Designing a minibinder against a bacterial PIN domain

The target, a PIN domain-containing protein from the bacterial candidate phyla: MARVYLDTNFLIDIAEKRDNIRIRDYYQHKIIASSLSFHILAYTFKYKIPSDKLKRLVTYFTVVPLSEDIIQKSLSGPIGDFEDNIQLHSAAVAECDYFLTNDKEILKMKFFGKCEIRNKLNKLT

The starting design, an 80-residue minibinder: DEEAEERRRLSPVYDFFISLFRRYRRRFGDFDGELQAEFSAFFGDLDSLLSSPDATVSRLVRLFVRSFNRFHALLIERFQ

This is the structural model for those sequences.
Amino acid sequence: MARVYLDTNFLIDIAEKRDNIRIRDYYQHKIIASSLSFHILAYTFKYKIPSDKLKRLVTYFTVVPLSEDIIQKSLSGPIGDFEDNIQLHSAAVAECDYFLTNDKEILKMKFFGKCEIRNKLNKLT
Amino acid sequence: DEEAEERRRLSPVYDFFISLFRRYRRRFGDFDGELQAEFSAFFGDLDSLLSSPDATVSRLVRLFVRSFNRFHALLIERFQ
Repeated sequence: MARVYLDTNFLIDIAEKRDNIRIRDYYQHKIIASSLSFHILAYTFKYKIPSDKLKRLVTYFTVVPLSEDIIQKSLSGPIGDFEDNIQLHSAAVAECDYFLTNDKEILKMKFFGKCEIRNKLNKLT
Repeated sequence: DEEAEERRRLSPVYDFFISLFRRYRRRFGDFDGELQAEFSAFFGDLDSLLSSPDATVSRLVRLFVRSFNRFHALLIERFQ
């Protein structure tokens, strides 16, 4: 079992069933996402309020709230995109083992602190 | 100049959260009186802070983070 952070686009891919990515493929792990990512999902895909879909989806995740610490660190990097920095620092605060993304710039980092950056998990046990 | 430096640091935070909250209000502002009240409180608190000699990056970040977390709780927690 690992602590696996999903960036906003990975969360969207799961929620909207894109690229055959399914939440069940990660059940053996603790799956972690930012509250910001759920907010973005909801307004981008025009979820109704209340949303049973959103409510159920949230129950599969450990949600990292925004904090002053995360925002302050995100102003300083490591990359130029403030929102991407929020994702990286949220994963660090949650002590994640893996950061899942398809963003090529972020993938080139290979690591952020102890967090290994990947576009998939190779071993599901 | 310390004011100019602080304003440069504020711009990314301000731009990000103002853009976020405008989209949020536009999308969700008509749904719920509690959400409408929270938007009004946020913009009122923002105006008070920006008019104050105490405006700093830290205080602005604190306001944005607190308000975002309240909006998120209202969206998710309210409908569990």

The site was a largely helical surface running from the target's I49 and L54, past Y43, H39, L36 and L66, to E68, Q72, L75 and F82. The binder met it with helices 1 and 3. All structures and binding outcomes here were predicted by computation, not measured. Each step substituted binder residues in the best design so far.

1. F68G was predicted to render the binder far less potent than the starting design. In helix 3, F68 had nestled against the target's S35, L36, H39 and L66. Glycine offers no side chain and favors helices poorly, which may explain why no reliable bound arrangement emerged.

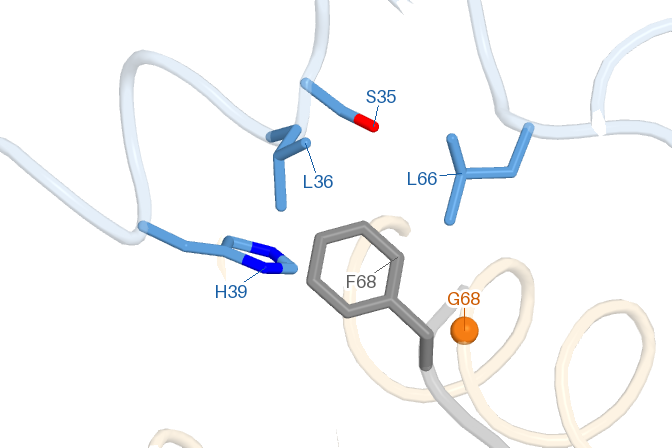
F68G beside the target's S35, L36, H39 and L66, with the old side chain gray, the new orange and target residues blue. The close-ups each come from a single predicted structure, whose polar contacts are dashed; some don't hold up in repeat predictions, and the text doesn't count them.

2. R9K roughly matched the starting design in predicted binding. In helix 1, arginine had hydrogen-bonded to the target's Q72, whereas lysine only brushed the target's L75. That bond seemed dispensable, and the substitution was not kept.

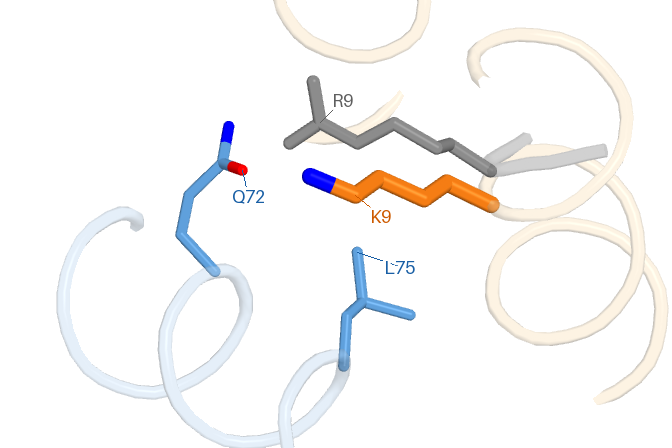
R9K with the target's Q72 and L75.

3. Carrying F31S/F79Y, the binder was predicted to bind about as before. Both phenylalanines had touched the target's I49. Serine, in helix 1, made no lasting contact, while tyrosine, in helix 3, kept I49 and added the target's P50 and a backbone hydrogen bond to K55. Loss and gain may have cancelled, and neither substitution was retained.

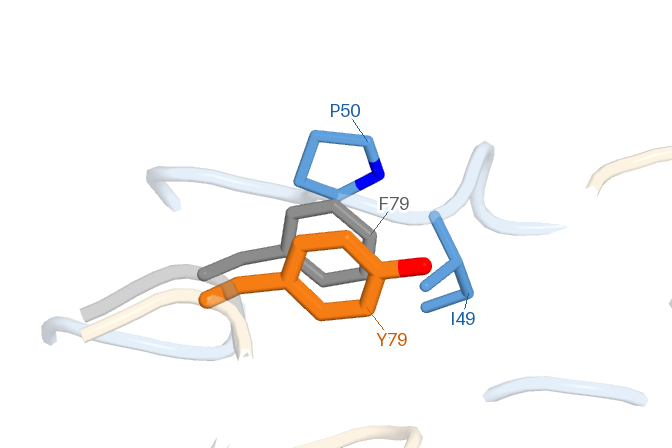
F79Y with the target's I49 and P50.

4. R23K left the modelled potency about equal. Both long, positive side chains lay against the target's Y43 from helix 1, so arginine's particular tip appeared unnecessary. The starting design remained the best so far.

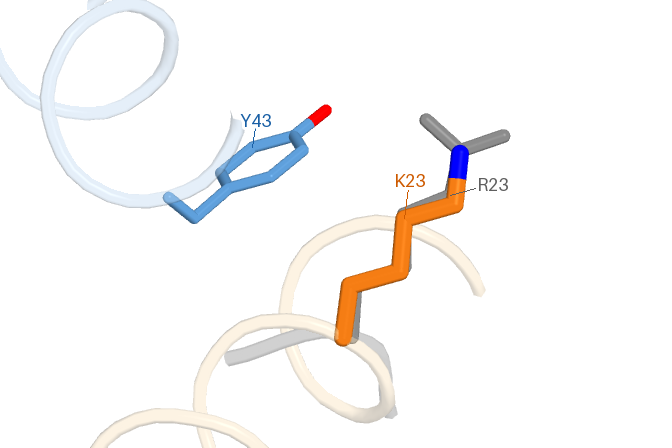
R23K with the target's Y43.

5. V57Q came out level in predicted binding and was not kept. Valine in helix 3 had grazed the target's Q72 and L75; the longer glutamine hydrogen-bonded to the first and rested against the second. Meanwhile the binder's I76 lost the target's V58, possibly offsetting the gain.

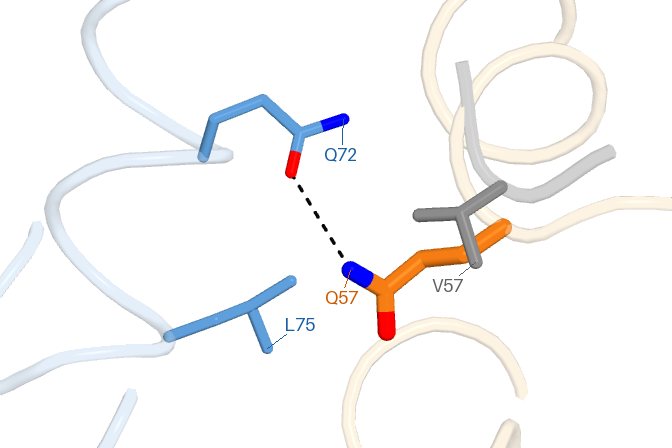
V57Q with the target's Q72 and L75.

6. With V61I, the design was predicted to be a stronger binder. This helix 3 position kept the target's E68 and I71 and now also reached Q72. One extra carbon probably filled the space more snugly while preserving valine's branched, hydrophobic character. This became the best design so far.

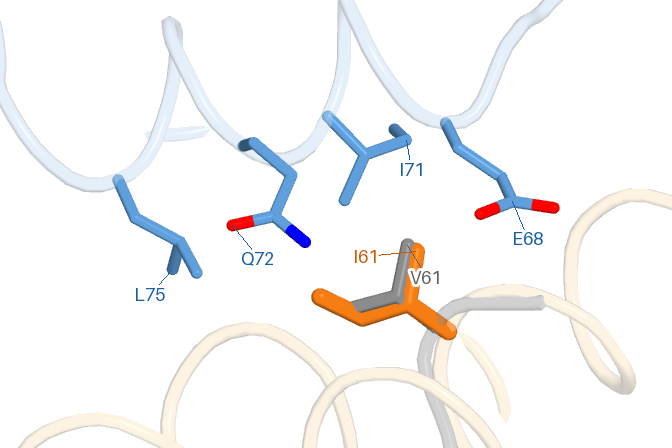
V61I with the target's E68, I71, Q72 and L75.

7. V13Q/F68I made the binder far less potent in the prediction. Valine in helix 1 had touched the target's hydrophobic I71, L75 and F82, where polar glutamine found no stable contact. I68 kept the old ring's partners, but the binder shifted, and its F16 lost the target's L36 and I86. Either substitution could have been responsible, and both were dropped.

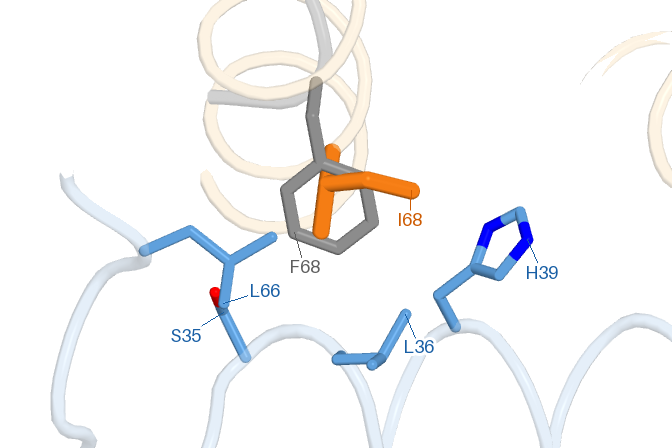
F68I with the target's S35, L36, H39 and L66.

8. R23K, now on the V61I background, again matched the best design so far in predicted binding. Lysine preserved the contact with the target's Y43, and the binder's Y24 gained a hydrogen bond to the backbone of the target's H39, without evident benefit. Arginine stayed.

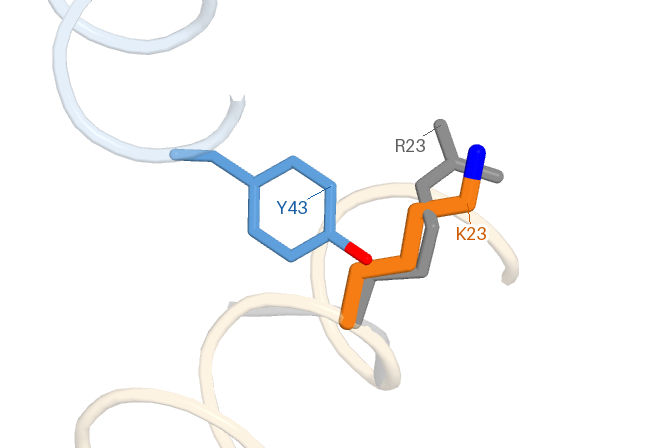
R23K beside the target's Y43.

9. Carrying P12I/F79L, the binder was predicted to be far stronger, and both substitutions were carried forward. In helix 1, proline had only skimmed the target's L75 and F82, whereas isoleucine sat against both. At 79, leucine traded the target's P50 and a backbone hydrogen bond to K55 for contact with L54, still touching K55. The binder's S58 also gained a hydrogen bond to the target's Q72. Better hydrophobic fit at both ends of the site was a plausible cause, although neither substitution was tested alone.

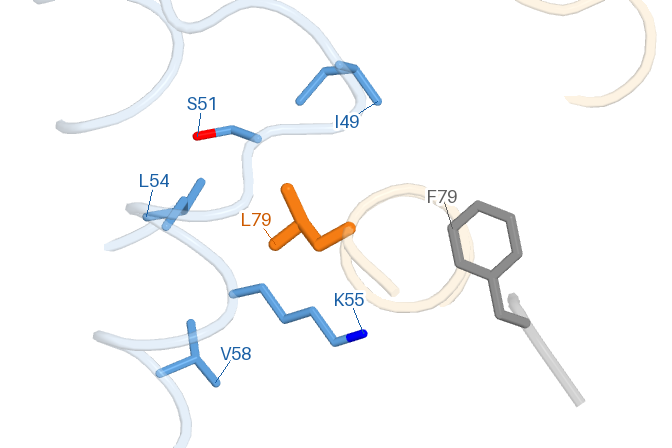
F79L, with the old binder laid onto the new pose, near the target's I49, S51, L54, K55 and V58.

10. Y24P lowered the predicted potency and was discarded. Tyrosine had leaned on the target's H39, while proline touched Y43 instead. Proline lacks the backbone NH that a helix uses for hydrogen bonding, so strain in helix 1 may have compounded the loss of that contact.

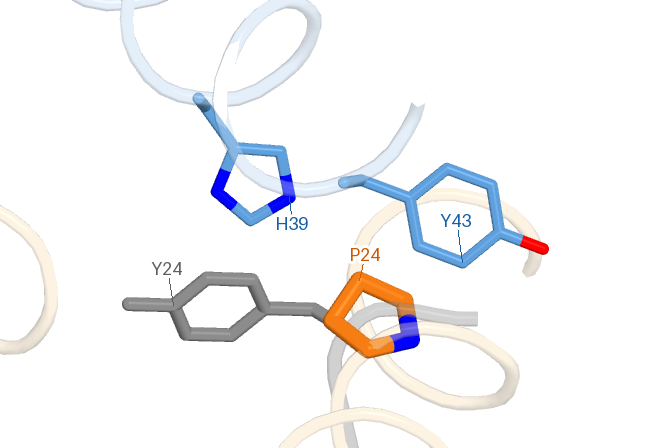
Y24P with the target's H39 and Y43.

11. F71I tied with the best design so far in predicted binding and was not kept. Either side chain in helix 3 only grazed the target's H39, suggesting a peripheral position. The target's I49 exchanged partners, losing the binder's L75 and R78 and gaining F31.

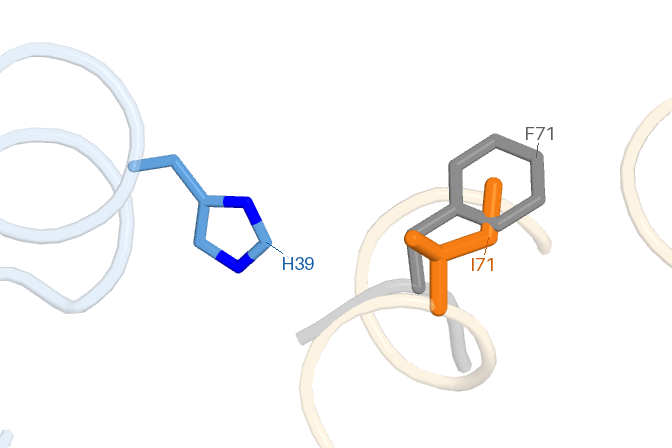
F71I with the target's H39.

12. With R9K on this newer background, the binder was expected to be no different in strength. Lysine kept contact with the target's L75 but gave up arginine's hydrogen bonds to Q72 and S76. As in step 2, such bonds seemed to add little, perhaps because water competes for them. Arginine remained.

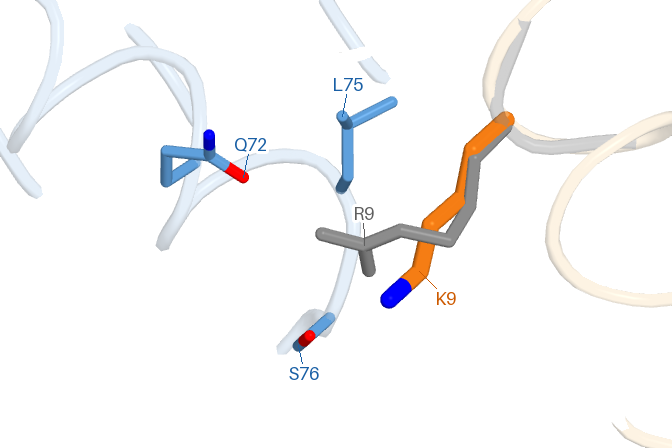
R9K with the target's Q72, L75 and S76.

13. F16S rendered the binder less potent in the model and was dropped. From helix 1, the ring had spanned the target's L36, F82, E83 and I86, and serine reached only F82. A small polar group probably left this mostly hydrophobic patch poorly covered.

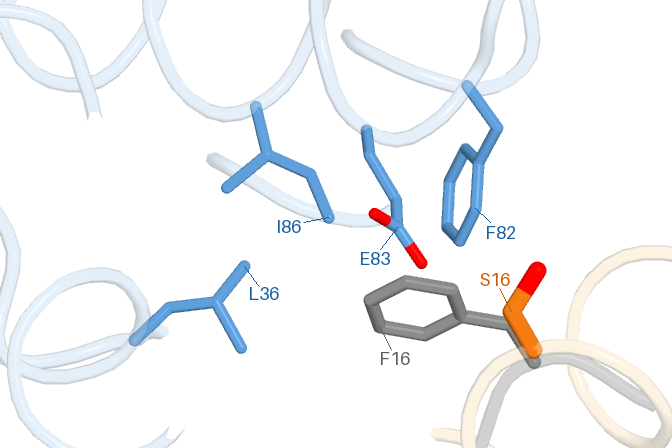
F16S with the target's L36, F82, E83 and I86.

14. F28K/L79F underperformed the best design so far in predicted binding. F28 in helix 1 had covered the target's A42, Y43 and I49; lysine held none of them, and the neighboring R27 lost its contact with Y43 and hydrogen bond to the K46 backbone. Phenylalanine at 79 kept the target's K55 but lost L54. Both substitutions shed hydrophobic contact, so the cost could not be assigned to one. Neither was kept.

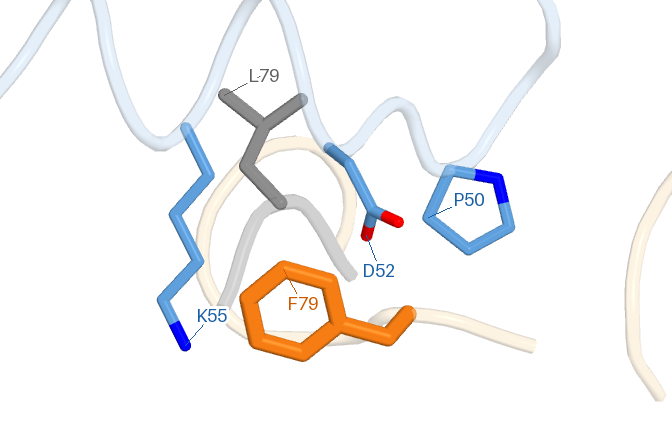
L79F, with the old binder laid onto the new pose, near the target's P50, D52 and K55.

15. Carrying V13W/V65L, the binder was predicted to be far weaker. Tryptophan added the target's F82 to L75, and leucine, in helix 3, added the target's E68 and I71 to L66 and S67. Yet the binder's S58 and I61 both lost the target's Q72, and its L20 lost L36. The extra bulk at one or both positions may have disturbed the fit. Both valines stayed.

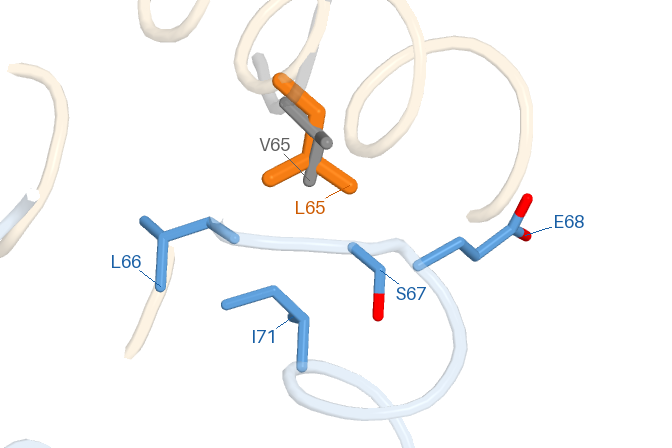
V65L with the target's L66, S67, E68 and I71.

16. F68L reduced the predicted potency and was discarded. Leucine retained the target's H39 and L66 but lost S35 and L36, and the binder's L20 also lost L36. Hydrophobicity alone seemed insufficient here without the ring's size and flat shape.

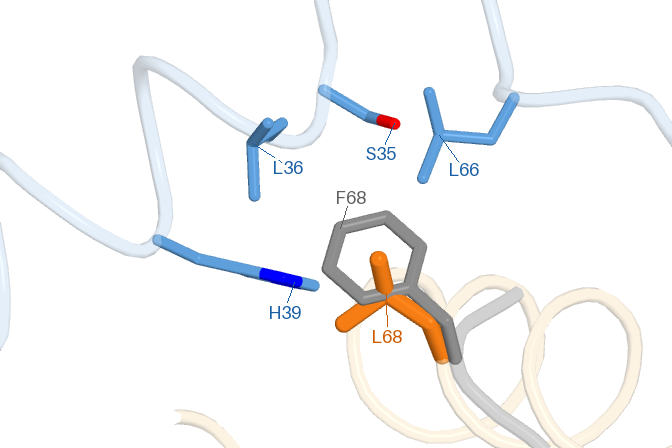
F68L with the target's S35, L36, H39 and L66.

17. F68R fell far below the best design so far in predicted binding, and no dependable complex was modelled. Arginine has ample size, but its charge probably suited the hollow beside the target's L36 and L66 poorly. Phenylalanine stayed.

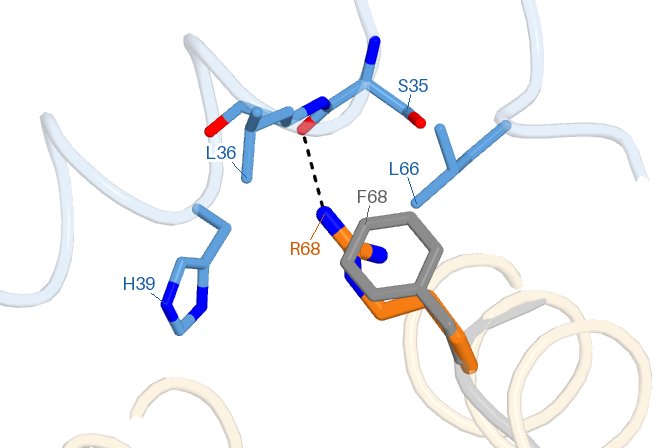
F68R with the target's S35, L36, H39 and L66.

18. With H72F, the binder was expected to bind about equally well. This helix 3 position kept the target's S35, lost its contact and backbone hydrogen bond with H39, and gained F38 and V63. New hydrophobic contact may simply have balanced the loss, and histidine was retained.

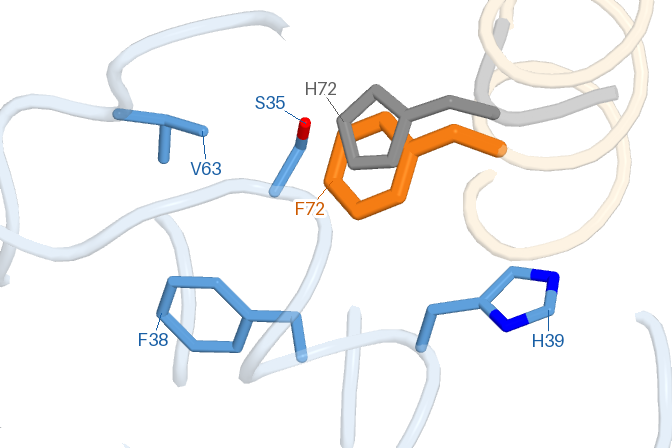
H72F with the target's S35, F38, H39 and V63.

19. Y24I was predicted to render the binder more potent, and it was kept. Isoleucine held the target's H39, as tyrosine had, and added Y43. Proline had also reached Y43 in step 10, so the advantage probably lay in touching both rings with a residue that a helix can accommodate.

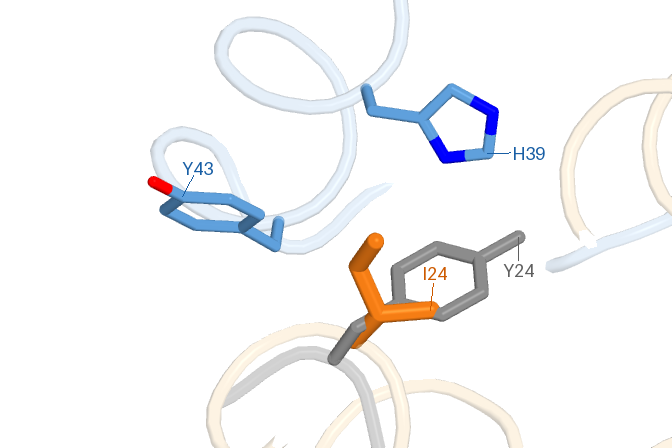
Y24I with the target's H39 and Y43.

The best design overall carried P12I/Y24I/V61I/F79L and was predicted to bind far better than the start, through a confidently modelled interface: DEEAEERRRLSIVYDFFISLFRRIRRRFGDFDGELQAEFSAFFGDLDSLLSSPDATVSRLIRLFVRSFNRFHALLIERLQ

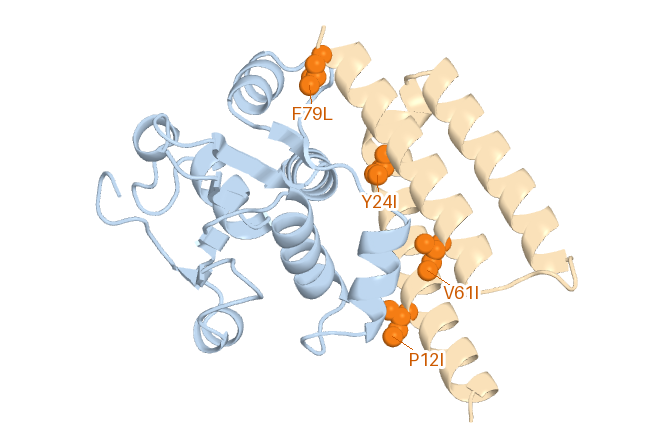
The final complex, with the target pale blue, the binder pale orange and side chains differing from the start as orange spheres.

For this target, the predictions favored two aromatic anchors on the binder: F68 against the target's S35, L36, H39 and L66, and F16 against L36, F82, E83 and I86. Around them they favored medium-sized aliphatic side chains, with isoleucine at 24 for the target's H39 and Y43 and at 61 for E68, I71 and Q72. Paired substitutions also supported I12 beside the target's L75 and F82, L79 beside L54, F28 over A42, Y43 and I49, and valines at 13 and 65, though none was isolated. Binder positions 9, 23, 57, 71 and 72 tolerated the alternatives tried, and an added hydrogen bond did not by itself signal stronger predicted binding. The models argued against shrinking either anchor, putting a charge at 68, placing proline at 24, or enlarging 13 and 65 together.